Interviewer: The target is the divalent cation tolerance protein from Polynucleobacter: MQYEPIIVQFSAPSTEVAESIGTHLLHEKMIACVHISSPVKSIYHWEGEVEQSTECIVQAKTFSIFWAPIEAKILELHPYSVPEILALPIRDISHYYYVWMIQEIIEKGNN

The starting design is a 79-residue minibinder: SAILIRLYARAIVTFARRLIGLMEELEEAEEGGDDEDGDAGRRSRRHRKFSRAELRAAIATNIPVLRRLLRQYDELLAQ

Computed backbone of the complex, before any changes:
């Protein structure tokens, strides 16, 4: 069975929330790594208005088989009632990076 | 794999608890008759109160997710 690599992307209201969720996913061996952006400006529709806020973009590399557990955990931990959670397919990935992901999540996670 | 089986079991519990909570919230709103539609006031992204229509939609969305998780879990156990 081939493991399909994906990026799980979500936004967080602060770096502290981003780090808390990201480290939890790492400790559970659901993701191989996480990148947390510096603060960005988010502009969006909310309750009939256009609002702005400061957020962090969070990207975690994993495999598609982990999507459902990751979505469930983010929904449990995220402070928003409607958090942004996306799965982005990775069409192509460098060979040694893919092997590293397998080692960290699949092989080490089984022990 | 043992880790995937455990993670899916936890995900199933999470979505089941969400579904039950939504159903309880809908039942409470229908018994009270106080939450018609659209008069929930201003809601923050952290503490959004849902209308009866939104609760029904959320329940309808969660059922197929839970059903898919159960299927995937059964497949993992069969390996």
């Amino acid at each position: 069975m081939q493991y399909e690599p994906i990026i799980v992307q979500f936004s967080a209201p602060s770096t502290e929330v981003a780090e808390s969720i990201g480290t939890h996913l790492l400790h559970e061996k659901m993701i191989a790594c996480v990148h947390i952006s510096s603060p960005v400006k988010s502009i969006y529709h909310w309750e009939g208005e256009v609002e702005q806020s400061t957020e962090c973009i969070v990207q975690a590399k994993t495999f598609s088989i982990f999507w459902a557990p990751i979505e469930a955990k983010i929904l449990e931990l995220h402070p928003y009632s409607v958090p942004e959670i996306l799965a982005l397919p990775i069409r192509d990935i460098s060979h040694y990076y893919y092997v590293w992901m397998i080692q960290e999540i699949i092989e080490k996670g089984n022990n | 794999s043992a880790i995937l089986i455990r993670l899916y079991a936890r995900a199933i519990v999470t979505f089941a608890r969400r579904l039950i909570g939504l159903m309880e919230e809908l039942e409470e709103a229908e018994e009270g008759g106080d939450d018609e539609d659209g008069d929930a006031g201003r809601r923050s992204r952290r503490h959004r109160k849902f209308s009866r229509a939104e609760l029904r939609a959320a329940i309808a969305t969660n059922i197929p997710v839970l059903r898919r998780l159960l299927r995937q879990y059964d497949e993992l156990l069969a390996q």

Where does it sit?

Designer: Its first helix lies across a largely nonpolar target patch of Met30, Ile65, Phe66, Ala68, Pro69 and Ala72, with its second helix alongside. A binder loop reaches the target's Tyr44, Trp46, Tyr80 and Ser81. All structures and outcomes are computed rather than measured, with each mutation judged by how a structure prediction model scores the interface. Each variant is compared with the reference, the best design so far.

Interviewer: What does Phe15Tyr do in the first helix?

Designer: Predicted binding is unchanged. Tyrosine trades packing against the target's Glu71 for a hydrogen bond to it, while still touching Ala72 and Leu75. The exchange seems even, and phenylalanine stays.

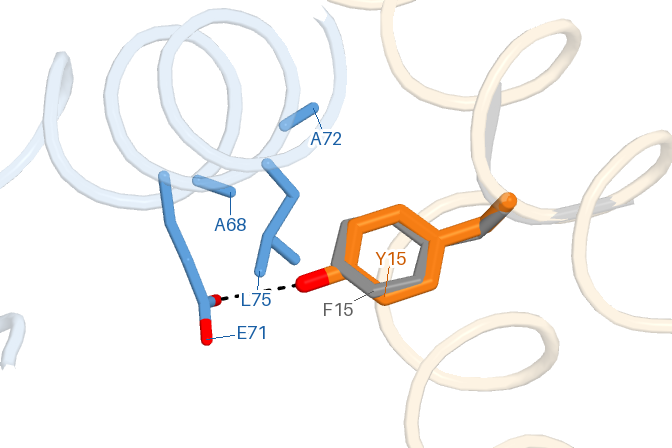
Phe15Tyr, with the old side chain gray, the new one orange, and target residues Ala68, Glu71, Ala72 and Leu75 blue. Dashes in these pictures mark polar contacts in a single prediction; the text counts only contacts that most of the models share.

Interviewer: And Gln79Met, at the binder's C-terminus?

Designer: It ties with the reference by the score. Neither side chain makes lasting contact with the target, and glutamine remains.

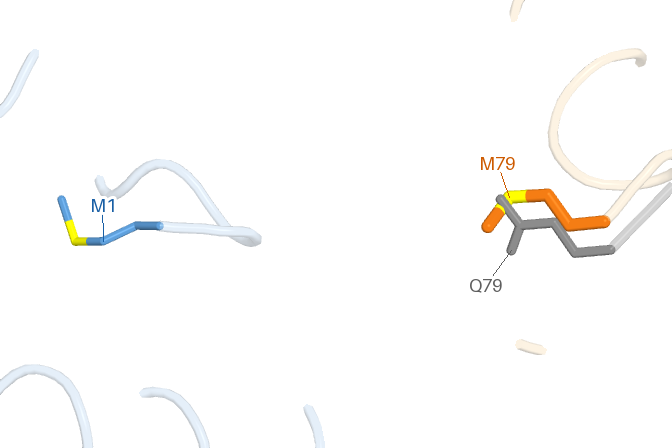
Gln79Met with the target's Met1.

Interviewer: What about Ala11Leu, in the first helix?

Designer: Predicted affinity is far lower. Alanine just grazes the target's Ala68, Pro69 and Ala72, and with leucine the model cannot place the binder reliably. The small methyl group probably lets the helix lie close, so alanine stays.

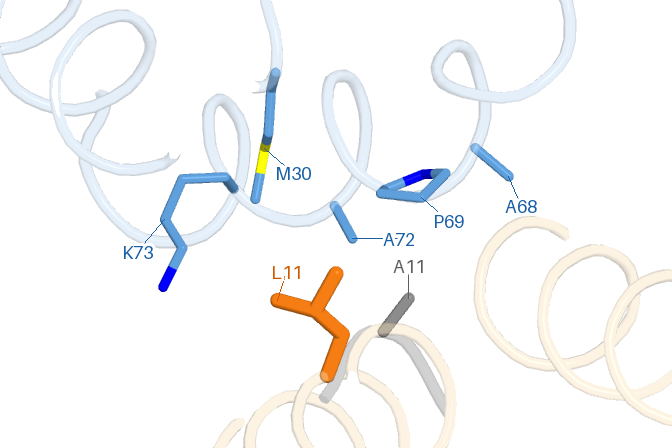
Ala11Leu with target residues including Ala68, Pro69 and Ala72.

Interviewer: How does Arg42Lys fare in the loop?

Designer: The score is about level, so it is not kept. Arginine's salt bridge to the target's Glu51 gives way to a faint contact with Glu47, suggesting that the bridge contributes little.

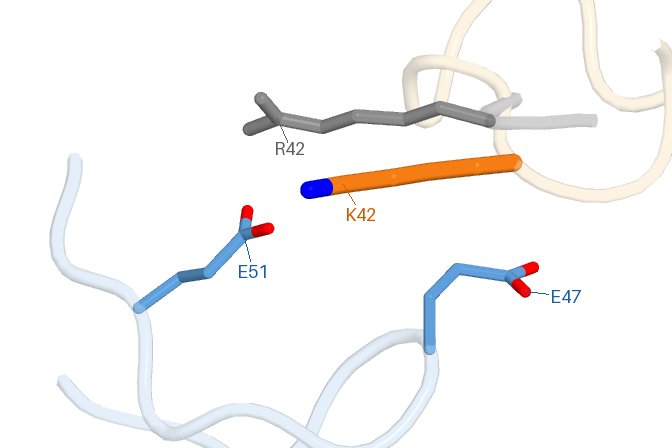
Arg42Lys with the target's Glu47 and Glu51.

Interviewer: And the same swap in the first helix, Arg10Lys?

Designer: Predicted binding holds steady. Either positive side chain forms a salt bridge with the target's Glu28, and the reference keeps arginine.

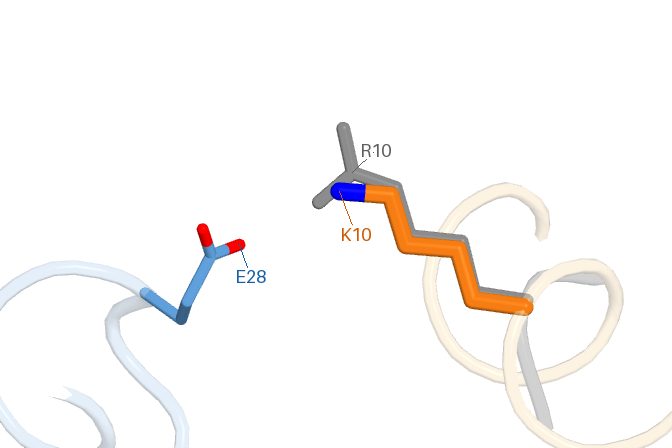
Arg10Lys with the target's Glu28.

Interviewer: What comes of Asp39Ser?

Designer: Predicted affinity is much the same. This loop position has no persistent target contact with or without its negative charge, and aspartate stays.

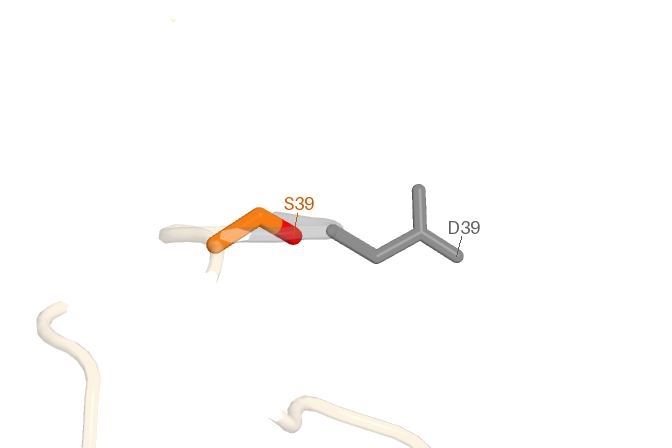
Asp39Ser, with the old binder overlaid on the new pose and no target residue near enough to draw.

Interviewer: Arg43Glu reverses a charge in the loop. What happens?

Designer: The variant is about as likely to bind, by the model, and is set aside. Both residues hydrogen-bond to the target's Trp46 through their own backbone, which may be why the side chain matters little.

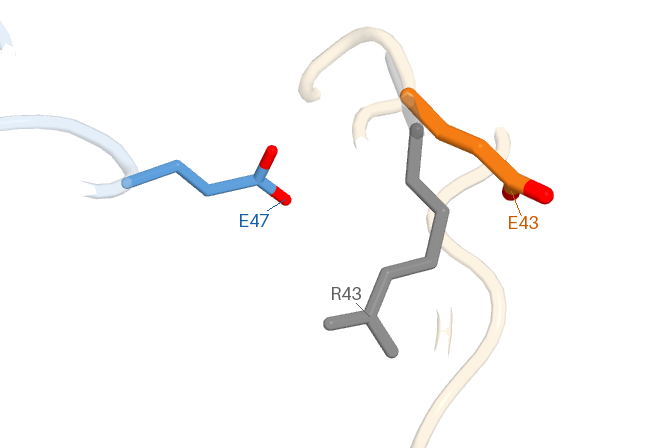
Arg43Glu with the target's Glu47.

Interviewer: What about Ile3Lys, early in the first helix?

Designer: Predicted binding is improved, and this becomes the reference. Isoleucine rests against the target's Gly109. Lysine keeps that contact, adds packing against Lys29 and Phe66, and hydrogen-bonds to the backbones of Lys29 and Ile105. Its long carbon chain and amino tip plausibly suit a spot where nonpolar surface adjoins backbone carbonyls. Elsewhere, the binder's Arg48 gains contact with the target's Glu47.

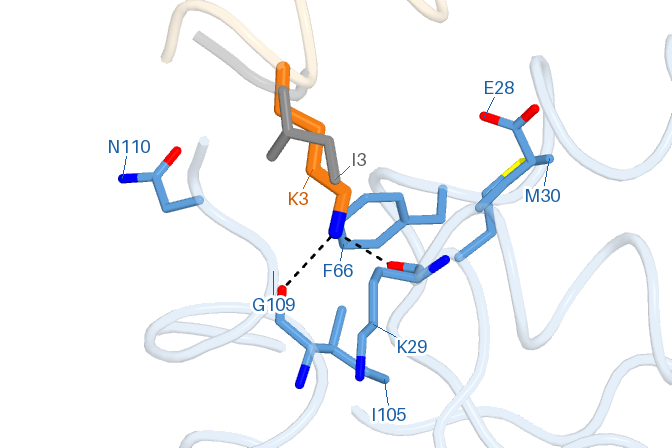
Ile3Lys with target residues including Lys29, Phe66, Ile105 and Gly109.

Interviewer: With Lys3 in the binder, what does Arg10Lys do?

Designer: Again predicted affinity is unchanged, and arginine stays. This time lysine only brushes the target's Glu28, so the salt bridge appears dispensable.

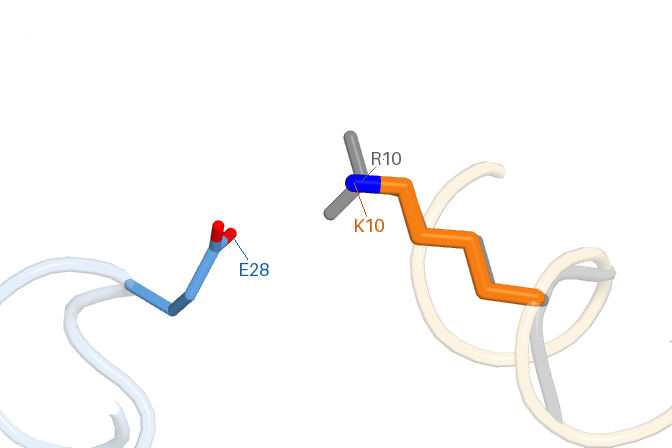
Arg10Lys in the Lys3 binder, with the target's Glu28.

Interviewer: And Leu7Gln, on the same helix?

Designer: It is inferior by the score and is dropped. Leucine nestles against the target's Met30, Phe66 and Pro69. Glutamine gains a hydrogen bond to the backbone of the target's Glu28 but loses Phe66. The binder's Lys3 also loses Phe66, and its Arg48 leaves the target's Glu47. A polar bond apparently cannot replace that nonpolar packing.

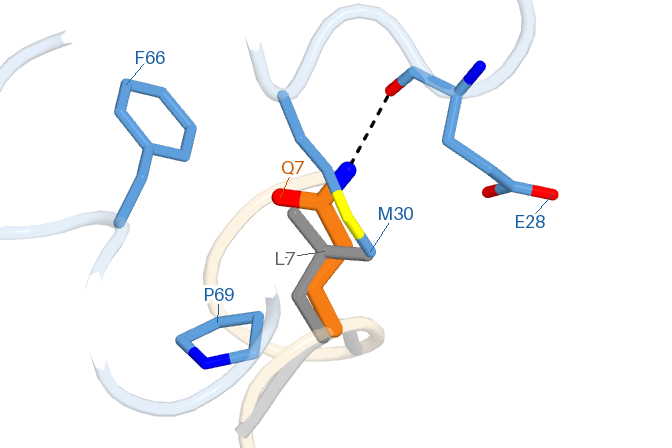
Leu7Gln with the target's Glu28, Met30, Phe66 and Pro69.

Interviewer: What does Gln72Ala do in the second helix?

Designer: Predicted binding is reduced, so glutamine stays. It only skims the target's Ala68, and alanine has no stable contact. So small a difference does not readily explain the result.

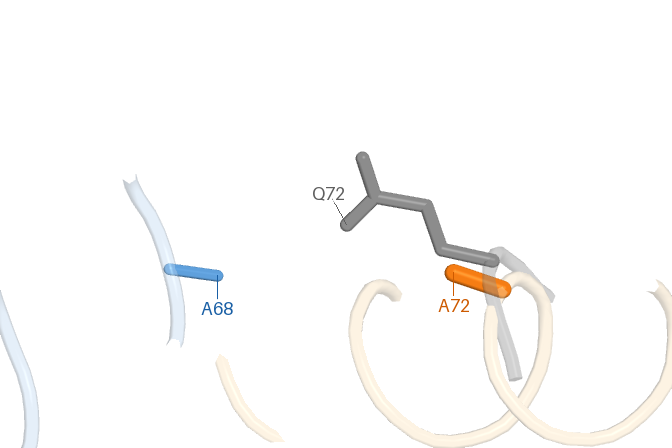
Gln72Ala with the target's Ala68.

Interviewer: How about Arg46Ala, in the loop?

Designer: The score hardly moves, and arginine remains. It lies against the target's Tyr80, whereas alanine merely grazes Pro79, Tyr80 and Ser81, so that packing seems optional.

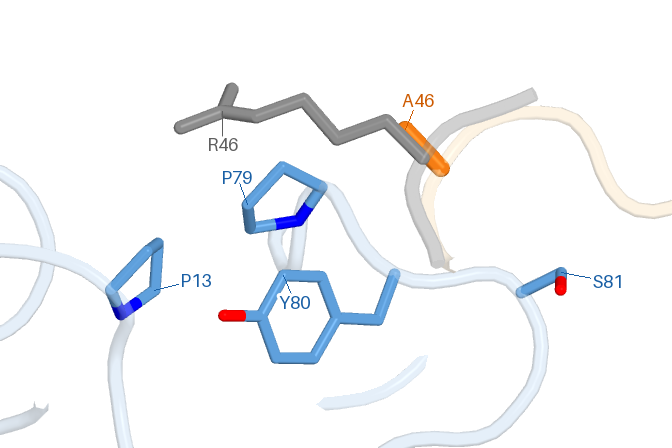
Arg46Ala with the target's Pro13, Pro79, Tyr80 and Ser81.

Interviewer: And Arg42Asn?

Designer: By the model, it is neither more nor less likely to bind, and the reference stands. Arginine here now lacks a steady target partner, as does asparagine. The binder's Phe50 loses contact with the target's Ser81 at no evident cost.

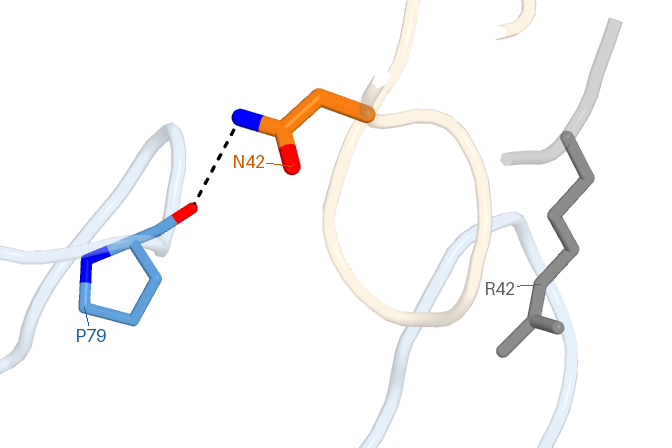
Arg42Asn with the target's Pro79, the old binder overlaid on the new pose.

Interviewer: Back in the first helix, what does Leu7Met do?

Designer: Predicted binding is sharply reduced, so leucine stays. Methionine touches the same target residues, Met30, Phe66 and Pro69, but contacts shift along the helix. The binder's Lys3, Thr14 and Phe15 lose packing with the target's Phe66, Ala72 and Glu71, respectively. Meanwhile its Ala11 meets the target's Pro69, and its Arg18 reaches the target's Glu76 and Leu75 backbone. Since glutamine also does poorly, I infer that leucine's branched shape helps seat the helix.

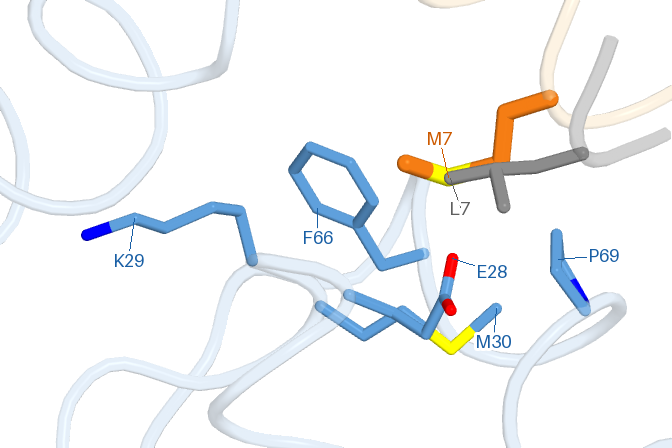
Leu7Met with target residues including Met30, Phe66 and Pro69.

Interviewer: What about Leu69Trp, in the second helix?

Designer: This variant is less likely to bind, by the model, and is discarded. Leucine touches the target's Ala68, and tryptophan extends to Ala72 as well. The binder's Ala11 gains the target's Pro69, but its Thr14 and Phe15 both lose Ala72, and Phe15 loses Glu71. The large ring may crowd the first helix.

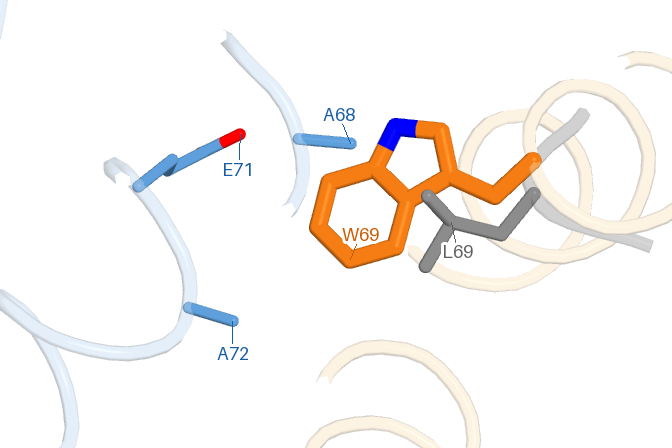
Leu69Trp with the target's Ala68, Glu71 and Ala72.

Interviewer: And Leu69Ala?

Designer: Predicted affinity is higher, making this the reference. Alanine gives up leucine's contact with the target's Ala68, which the binder's Phe15 now takes up, and the binder's Gln72 settles against the target's Ile65. Binder residues Phe15, Arg48 and Phe50 lose packing with the target's Leu75, Glu47 and Ser81, respectively. Together with the tryptophan result, this suggests that less bulk lets neighbouring side chains fit better.

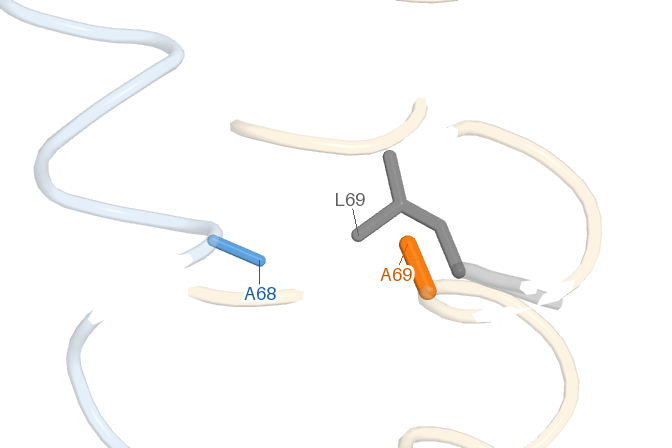
Leu69Ala with the target's Ala68.

Interviewer: What does Arg46Glu do in the loop?

Designer: Predicted binding is unchanged, and it is not adopted. Arginine now only brushes the target's Pro13, Pro79, Tyr80 and Ser81, while glutamate rests against Tyr80. Charge seems unimportant here.

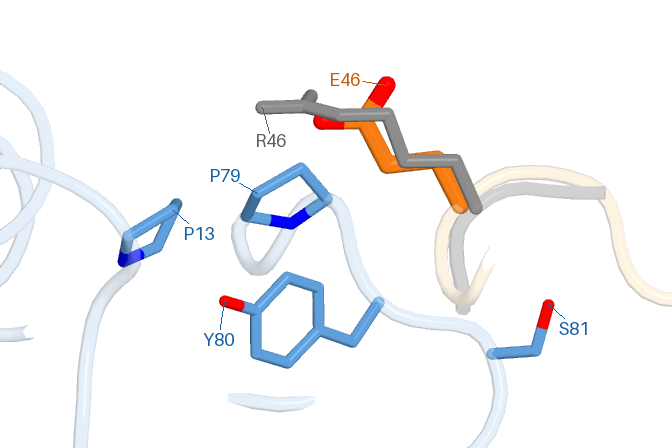
Arg46Glu with the target's Pro13, Pro79, Tyr80 and Ser81.

Interviewer: And the same reversal in the first helix, Arg10Glu?

Designer: It is on a par by the score, so arginine remains. The salt bridge to the target's Glu28 disappears and glutamate finds no partner, while the binder's Arg46 gains the target's Tyr80. As with lysine, the bridge looks unnecessary.

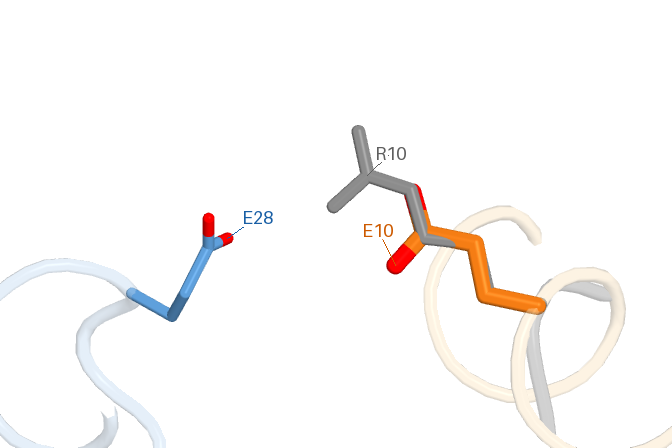
Arg10Glu with the target's Glu28.

Interviewer: What about Thr14Ile, one turn along?

Designer: Predicted affinity is about the same, and threonine stays. Both residues lie against the target's Ala72 and Glu76, but isoleucine lacks threonine's hydrogen bond to Glu76. That bond may add little, or extra nonpolar surface may offset its loss.

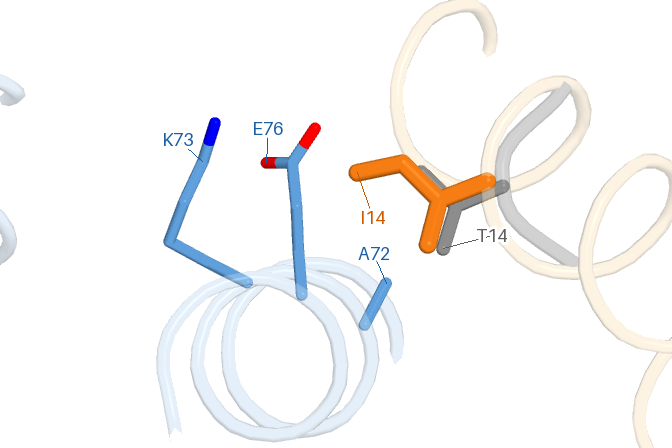
Thr14Ile with the target's Ala72, Lys73 and Glu76.

Interviewer: Which design is best overall?

Designer: Ile3Lys/Leu69Ala, which is far superior to the start by the score and has a confidently predicted interface. Its sequence is: SAKLIRLYARAIVTFARRLIGLMEELEEAEEGGDDEDGDAGRRSRRHRKFSRAELRAAIATNIPVLRRALRQYDELLAQ

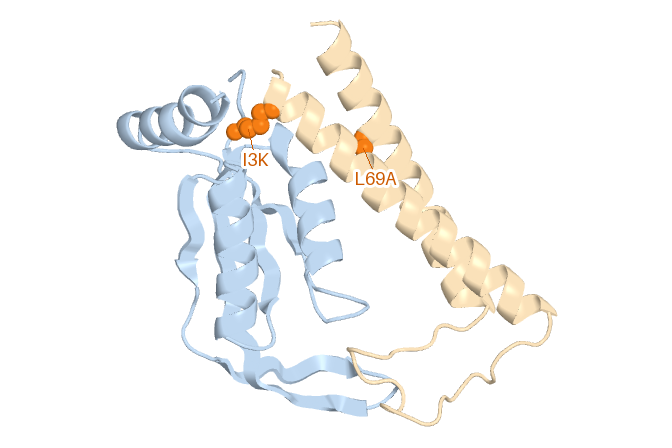
The final complex, with the target pale blue, the binder pale orange, and the Ile3Lys/Leu69Ala side chains as orange spheres.

Interviewer: So what does this target want from a binder?

Designer: The predictions favor a first helix seated closely on the patch around the target's Phe66 and Pro69. On the binder, that means lysine at position 3 to combine packing with hydrogen bonds to the target's backbone, branched, nonpolar leucine at 7, and small alanine at 11. Position 14 accepts threonine or isoleucine, and 15 phenylalanine or tyrosine. In the second helix, they favor alanine at 69 and glutamine at 72.

The binder's Leu4 and Tyr8 also cover that patch. Its Arg45 lies among the target's Tyr44, Trp46 and Tyr80, forms a salt bridge with Glu55 and hydrogen-bonds to Tyr44 and Ser81. No variant tests those three binder positions, so their importance is inferred from contacts alone.

The predictions argue against bulk at binder positions 11 and 69, glutamine or methionine at 7, and alanine at 72. They are largely indifferent to the charge changes tried at 10, 39, 42, 43 and 46. An added contact is best judged by what happens to the packing around it.